# Minibinder design against an HTH LytTR-type domain-containing protein

The target is an HTH LytTR-type domain-containing protein from Spirosomataceae.

Target sequence: MAMKTPKVLQQIAGIAKILFIEADQNYSVFHLSNGRRLVSGYTLKFHVQYLDEQQFFRMNRSLLVSWEFVSEVNFLKDNGIAVLKNDRRIRIPRRRLKAFQKEYNGKTN

Starting binder sequence: SLEDLGHDLRDNDARVRYFFREAQNNPNDKVVLAEFIVEAKGVKAALAKLLKEVEAVPEDSAEKKELLKKIKALQAFTAKVLAEGLAKQ

A model of the two together, with the target as the first chain:
């Protein structure tokens, strides 16, 4: 059974890379490498199924980030801090920390 | 298909409303206002195209009639908020 690729992802293909996607209520806001923001009327969860799960990490309920956009990570005893290339700091809660560390270590070898 | 065209409408509705809210939440930010105006003009153009595509669907179903009504309502909303934004430049 073939599922249709969302229009927003079709519009991005070949033009720009996704840096991060934010949930805004029921909308998804795609922040692109060309500086543009594209808005979809569908949720972040809806779009995640069409994305390469190895290229992105779900930082929290409202934020999916490309690993290419992560500049630094700091692992603390009970949480982690990801620093993005725009200097935004994202706290990684304890329940996501082991998955975050495993996937990050896989990227850095 | 009417389902695909409905998805396009939903995306354009989200687009114009998101940037309008950003402008309302940042009333003194001229960059945010300019961004809203660009996006609202894009939605206006997209809705004109979408209207023609829905009108071209051959069968006059209840789904088609409802979609046309929604497109026209969003066109009216978009025109109103775009005019308001242009007045603020």
């Amino acid at each position: 059974m073939a599922m249709k690729t969302p229009k927003v992802l079709q519009q991005i293909a070949g033009i720009a890379k996704i840096l991060f996607i934010e949930a805004d209520q029921n909308y998804s806001v795609f922040h692109l490498s060309n500086g543009r923001r594209l808005v979809s009327g569908y949720t972040l969860k809806f779009h995640v199924q069409y994305l390469d799960e190895q290229q992105f990490f779900r930082m929290n309920r409202s934020l999916l980030v490309s690993w290419e956009f992560v500049s630094e990570v700091n692992f603390l005893k009970d949480n982690g801090i990801a620093v993005l290339k725009n200097d935004r700091r994202i706290r990684i809660p304890r329940r996501r920390l082991k998955a975050f560390q495993k996937e990050y270590n896989g990227k850095t070898n | 298909s009417l389902e695909d065209l409905g998805h396009d409408l939903r995306d354009n509705d989200a687009r114009v409303r998101y940037f309008f809210r950003e402008a309302q939440n940042n009333p003194n930010d001229k960059v945010v206002l300019a961004e809203f105006i660009v996006e609202a003009k894009g939605v206006k153009a997209a809705l004109a195209k979408l209207l023609k595509e829905v009108e071209a669907v051959p069968e006059d179903s209840a789904e088609k009639k409802e979609l046309l009504k929604k497109i026209k309502a969003l066109q009216a909303f978009t025109a109103k908020v775009l005019a308001e934004g242009l007045a603020k430049q």

All structures and outcomes described here are computational predictions, not measurements.

## Variant 1: R10->K and A14->F

With R10->K and A14->F in helix 1, the binder is predicted to bind far worse than the starting baseline. Originally, its R10 hydrogen-bonds to the backbone of target G41 and lies against G41 and Y42, while its A14 touches target Y27. The variant cannot be placed reliably on the target, so contacts cannot show which mutation is responsible.

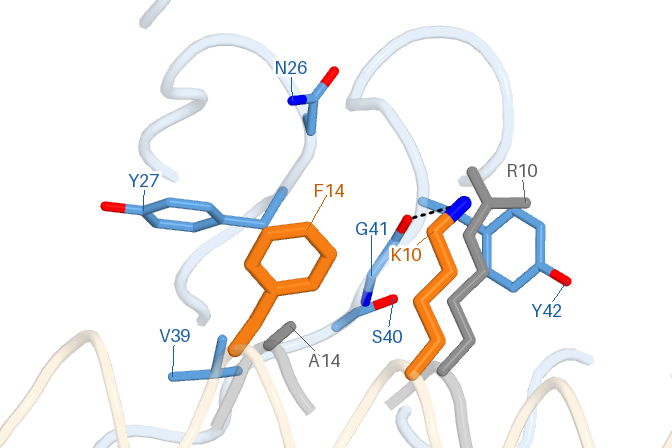
A14->F and R10->K near target Y27, G41 and Y42, with old side chains gray, new ones orange and target residues blue. The close-ups each come from a single predicted structure, whose polar contacts are dashed; some don't hold up in repeat predictions, and the text doesn't count them.

## Variant 2: D4->E and Y18->L

Pairing D4->E with Y18->L weakens predicted binding. Binder E4 preserves the salt bridge to target K4. Binder Y18 had covered target D24, V29 and V39 and hydrogen-bonded to R37, but leucine reaches only D24. Losing the broad aromatic side chain is the likelier cost.

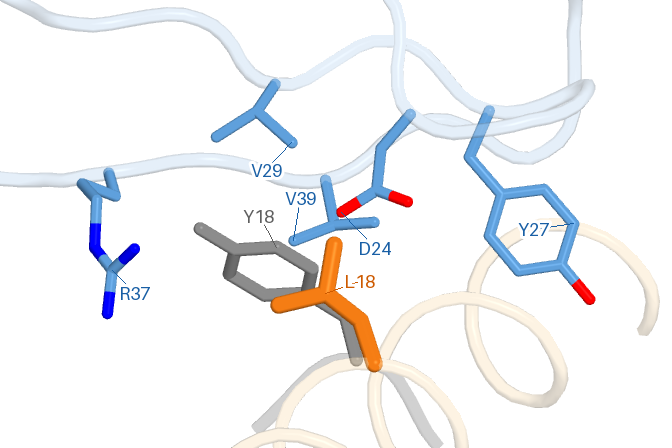
Y18->L beside target D24, V29, R37 and V39.

## Variant 3: R10->K and A14->L

The R10->K, A14->L variant ranks worse than the baseline. Lysine only grazes target G41, without arginine's hydrogen bond. L14 still meets target Y27, but binder Y18 and R21 lose target D24, and binder F19 loses target V39. Since variant 1 shares K10 and falls further, phenylalanine seems less tolerable than leucine at position 14.

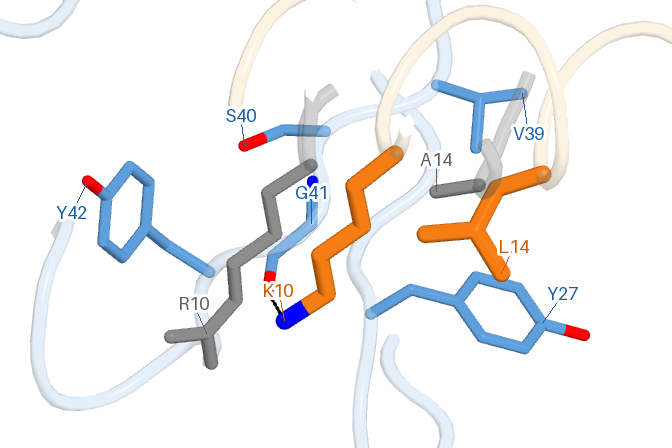
A14->L and R10->K near target Y27, G41 and Y42.

## Variant 4: A14->V and F19->L

Predicted binding is far weaker with A14->V and F19->L. The original binder residues touch target Y27 and target R37 and V39, respectively. No dependable binding arrangement emerges for the variant, leaving the cause unresolved.

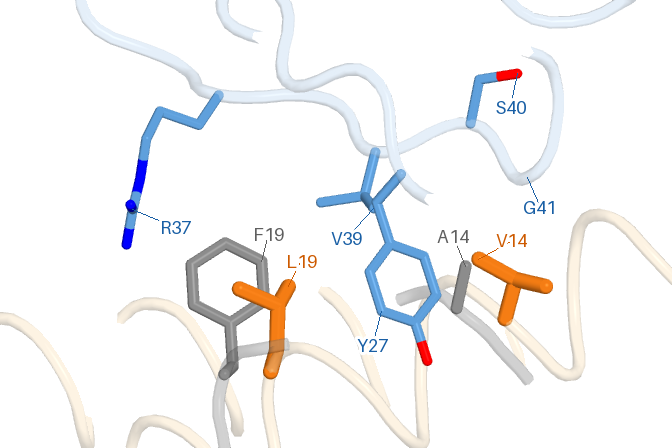
A14->V and F19->L near target Y27, R37 and V39.

## Variant 5: R21->A and E22->V

R21->A with E22->V scores about level with the baseline, which is retained. Salt bridges from binder R21 to target D24 and from binder E22 to target R37 both disappear. They seem to contribute little here, perhaps because water competes well for exposed charges.

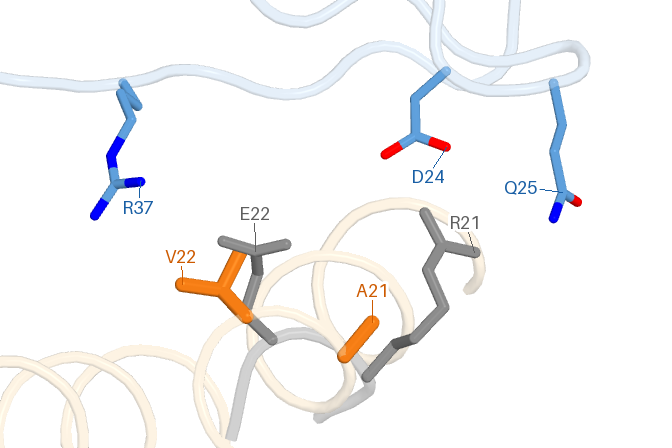
R21->A and E22->V near target D24, Q25 and R37.

## Variant 6: D8->E and A83->K

D8->E and A83->K leave predicted binding essentially unchanged, and neither is carried forward. Either acid at binder position 8 forms a salt bridge with target K7. Position 83, in helix 3, makes no lasting contact with the target as alanine or lysine.

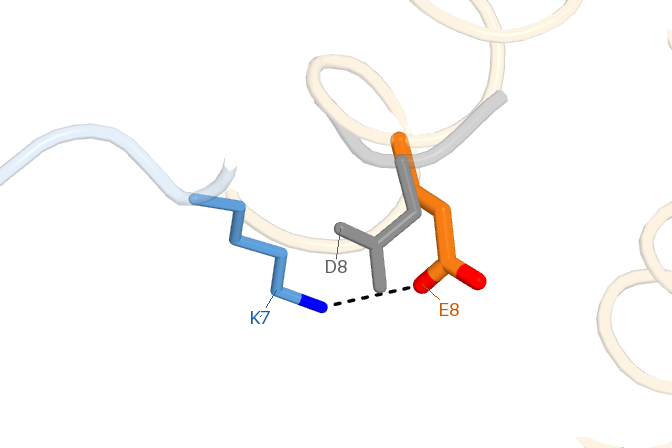
D8->E beside target K7.

## Variant 7: R10->Y and Y18->W

The binder carrying R10->Y and Y18->W is predicted to bind worse. Y10 reproduces arginine's contacts, including the bond to target G41. W18 hydrogen-bonds to target D24 and rests against Y27, V29, R37 and V39.

The cost may lie nearby: binder D11 loses its bond to target G41, and binder E22 leaves target R37 and sits near the like-charged D24. A new hydrogen bond from binder R21 to target Q25 apparently does not compensate.

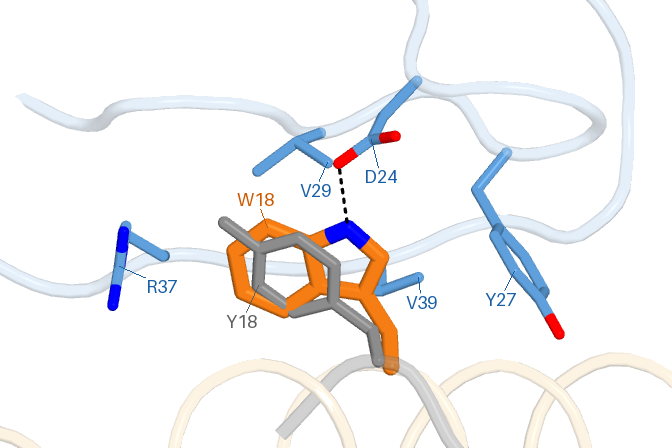
Y18->W among target D24, Y27, V29, R37 and V39.

## Variant 8: R15->F and Y18->L

Combining R15->F and Y18->L ranks far below the baseline. Binder R15 had only brushed target V39, whereas Y18 had spanned the neighboring strand surface. The complex is too uncertain to interpret, though L18 also accompanies the decline in variant 2.

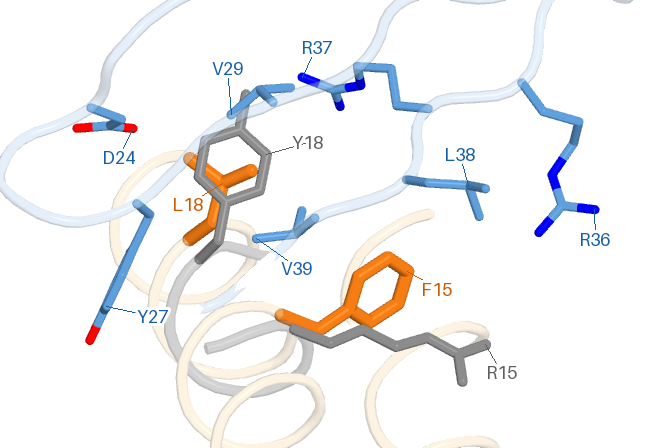
Y18->L and R15->F near target D24, V29, R37 and V39.

## Variant 9: D11->N and G42->R

D11->N and G42->R strengthen predicted binding, and this variant becomes the baseline. Binder N11 keeps the hydrogen bond to the backbone of target G41 but drops the one to S40. In helix 2, binder R42 approaches target R36, a like charge, where glycine had no consistent contact.

These contacts do not explain the gain. A neutral amide may be cheaper to bury than aspartate, or replacing glycine may steady the helix, but neither mutation is tested alone.

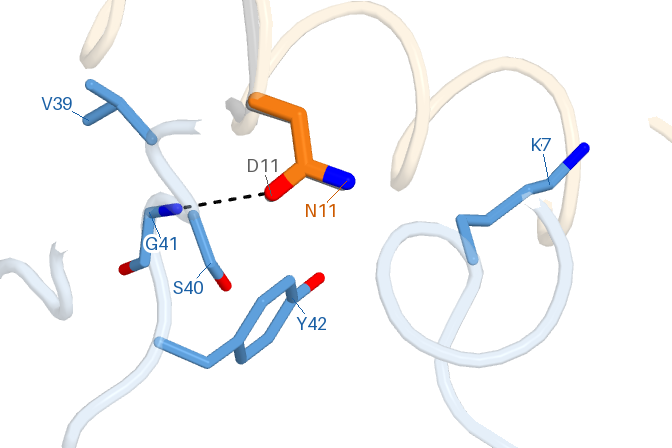
D11->N beside target S40, G41 and Y42.

## Variant 10: F19->V and E35->K

F19->V plus E35->K scores below the new baseline. Valine gives up F19's contact with target V39 and only skims R37. Reversing the charge at position 35 in helix 2 removes a salt bridge to target R37, and binder Y18 also loses its bond to that residue. These losses seem to outweigh binder R15's new hydrogen bonds to target Q11 and the V39 backbone.

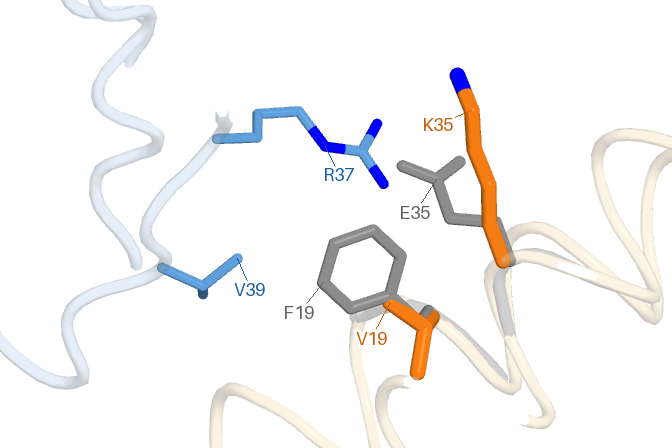
F19->V and E35->K near target R37 and V39.

## Variant 11: H7->F and E22->Q

With H7->F and E22->Q, predicted binding is weaker. Binder F7 lies against target Y42 but cannot form histidine's hydrogen bond. Binder Q22 loses the salt bridge to target R37 and just brushes D24. That bridge appears dispensable in variant 5, which points tentatively to H7 as the greater loss.

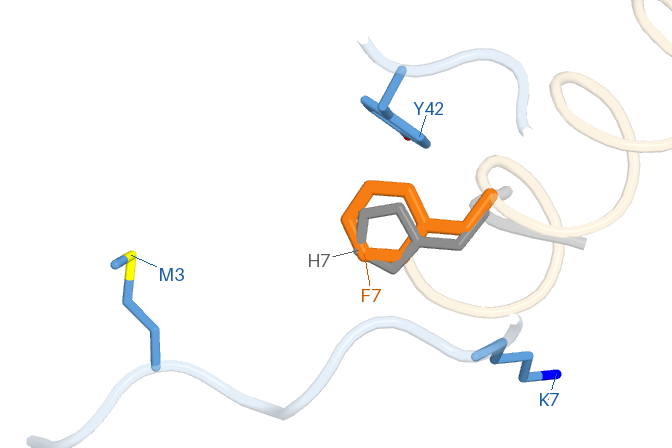
H7->F near target M3, K7 and Y42.

## Variant 12: R15->W and R21->N

The R15->W, R21->N variant ranks worse. Tryptophan settles against target L38 and V39, where arginine had little contact, while asparagine loses R21's salt bridge to target D24 and hydrogen bond to Q25. Added nonpolar contact is evidently not enough, although either mutation could carry the cost.

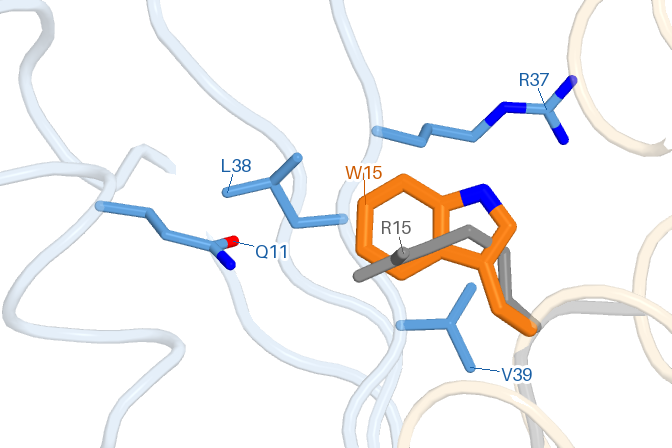
R15->W beside target R37, L38 and V39.

## Variant 13: R10->L and R15->E

R10->L together with R15->E is predicted to bind far worse. Binder L10 still touches target G41 and Y42 but cannot hydrogen-bond to the backbone. E15, like arginine, only grazes target V39. The missing bond is the clearest structural change, though the charge reversal may contribute.

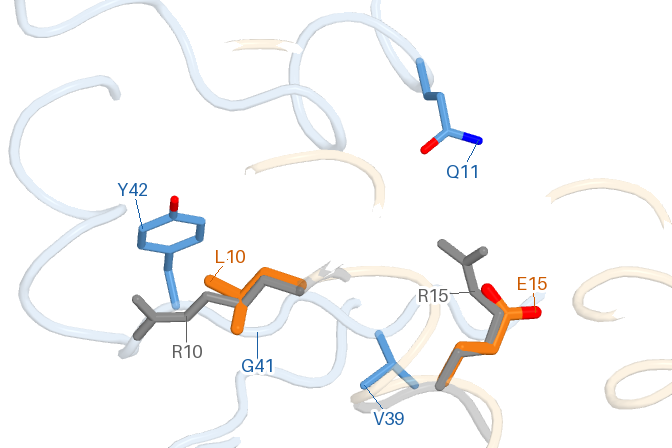
R10->L and R15->E near target V39, G41 and Y42.

## Variant 14: F19->N and E22->S

Introducing F19->N and E22->S lowers the ranking. Asparagine keeps only a trace of phenylalanine's contact with target V39, and serine loses the salt bridge to target R37, while binder N11 gains contact with target Y42. Given variant 5, losing the nonpolar ring is the more plausible cause.

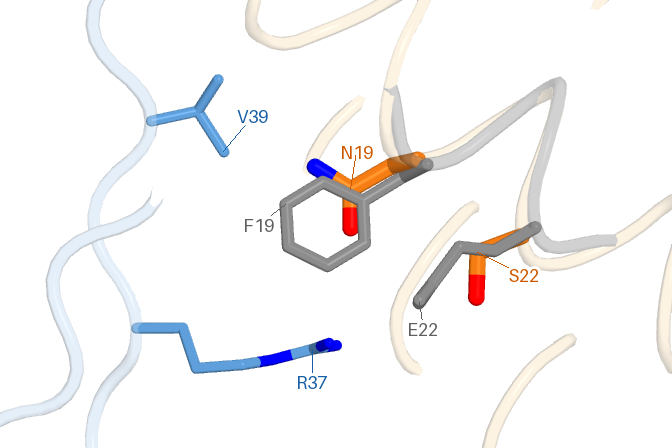
F19->N and E22->S near target R37 and V39.

## Variant 15: R15->Q and E35->D

Predicted binding is far stronger with R15->Q and E35->D, and both enter the baseline. Where arginine brushed target V39, binder Q15 hydrogen-bonds to the backbone of target R37 and V39 and fits against L38 and V39. An amide can both donate and accept hydrogen bonds, which suits an exposed strand edge.

Binder D35 preserves the salt bridge to target R37. Binder F19 and R42 gain packing against target R37 and R36, respectively, while binder Y18 loses its bond to R37. Q15 is the likelier source of the gain, but its effect is not isolated.

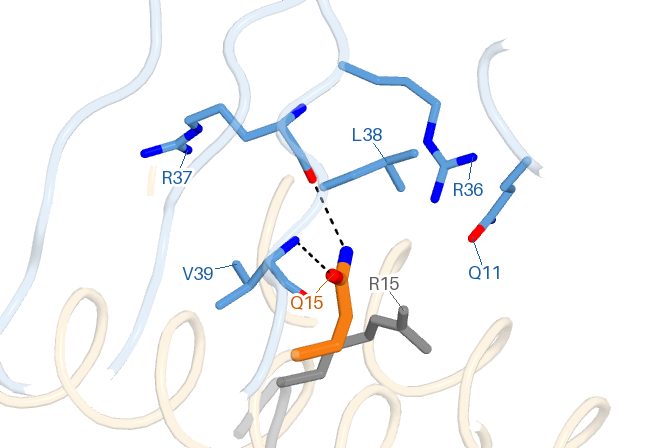
R15->Q alongside target R37, L38 and V39.

## Variant 16: R10->M and E39->D

The R10->M, E39->D variant scores far below the updated baseline. Methionine stays against target G41 and Y42 without the backbone hydrogen bond. In helix 2, the shorter D39 loses E39's salt bridge to target R36, and binder D4 also loses its bridge to target K7. As in variant 13, nonpolar contact seems a poor substitute for R10's bond.

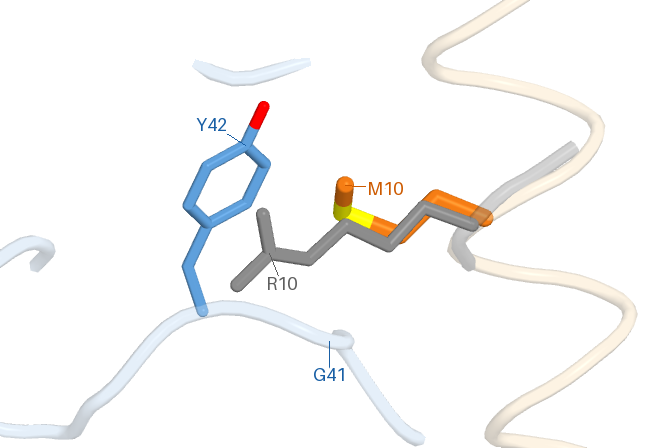
R10->M beside target G41 and Y42.

## Variant 17: R10->A and E39->Y

R10->A and E39->Y make predicted binding far weaker. Alanine touches target Y42 but leaves G41. Binder Y39 trades the salt bridge with target R36 for a hydrogen bond to the R37 backbone, which binder Q15 no longer bonds to, suggesting competition.

The binder's D4 and R42 also lose their links to target K7 and R36, respectively. New contacts from binder F19 to target V39 and from binder R21 to target Q25 do not appear to offset this.

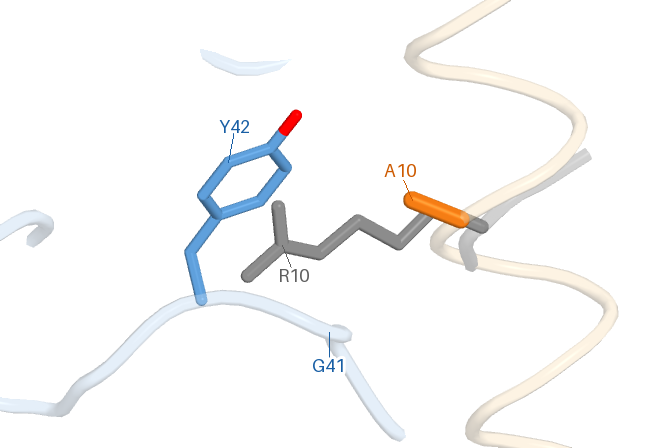
R10->A beside target G41 and Y42.

## Variant 18: D4->E and Y18->H

With D4->E and Y18->H, the design ranks worse. Binder E4 pairs with target K7 but no longer with K4. Binder H18 hydrogen-bonds to target D24 and retains V29 and V39, but loses Y27. The smaller ring may cover this surface less well, although E4 could share the cost.

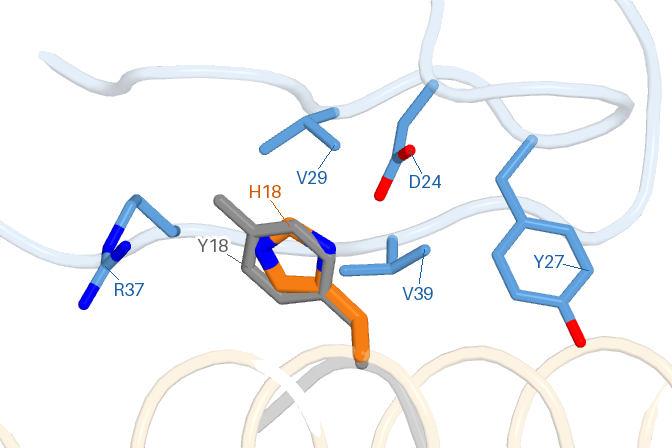
Y18->H among target D24, Y27, V29 and V39.

## Variant 19: A14->L and R21->F

A14->L with R21->F is predicted to bind worse. Binder L14 touches target V39 as well as Y27, while F21 loses the salt bridge to target D24. Binder D4, R10 and Q15 lose their contacts with target K7, Y42 and the V39 side chain region, respectively. As in variant 3, a larger residue at 14 accompanies lost contacts elsewhere, suggesting that it shifts the helix.

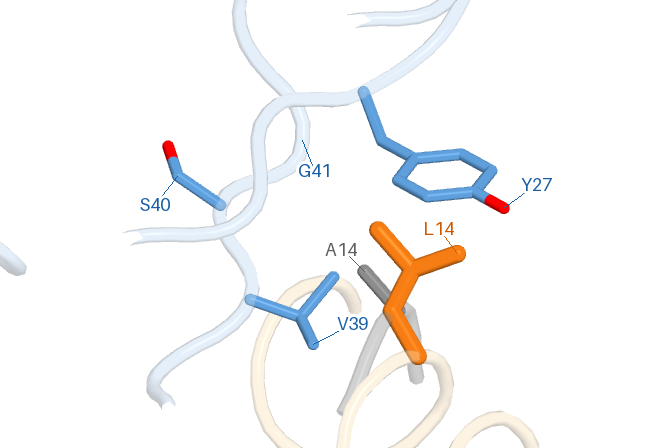
A14->L near target Y27, V39, S40 and G41.

## The final design

The best design is variant 15, which carries D11->N, R15->Q, E35->D and G42->R. It ranks far better than the starting binder, and its interface is predicted with confidence.

Final binder sequence: SLEDLGHDLRNNDAQVRYFFREAQNNPNDKVVLADFIVEAKRVKAALAKLLKEVEAVPEDSAEKKELLKKIKALQAFTAKVLAEGLAKQ

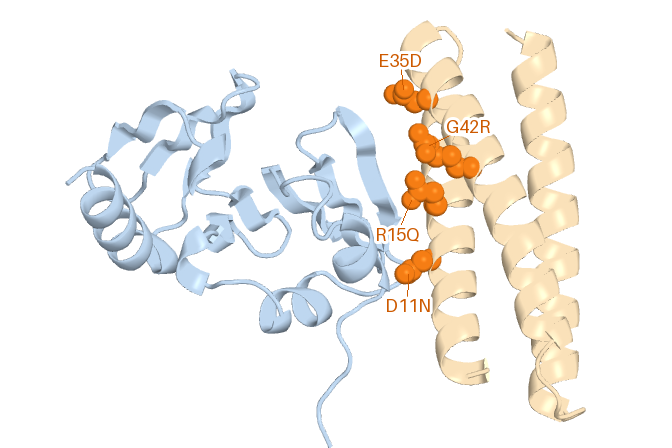
The final complex, with the target pale blue, the binder pale orange and side chains that differ from the start shown as orange spheres.

## What this target wants from a binder

The predictions favor a helix whose side chains hydrogen-bond to the target backbone from R37 to G41: binder Q15 to R37 and V39, and binder R10 and N11 to G41. Binder H7 adds a bond to target Y42. Every variant replacing R10 ranks worse, and those with nonpolar replacements far worse. Because all mutations come in pairs, these individual preferences remain inferences.

Around those bonds, the models favor a small alanine at binder position 14 against target Y27, tyrosine at 18 across target D24, Y27, V29 and V39, and phenylalanine at 19 beside target R37. Variants that enlarge A14 or replace either ring all decline.

Acidic binder residues suit the target's basic ones: D4 and D8 near K4 and K7, D35 at R37, and E39 at R36. The salt bridges of binder R21 and E22 look more expendable, and the role of binder R42 is uncertain. The predictions argue against reversing the charge at binder position 35, shortening E39, or trading the hydrogen bonds of H7 and R10 for nonpolar contact alone.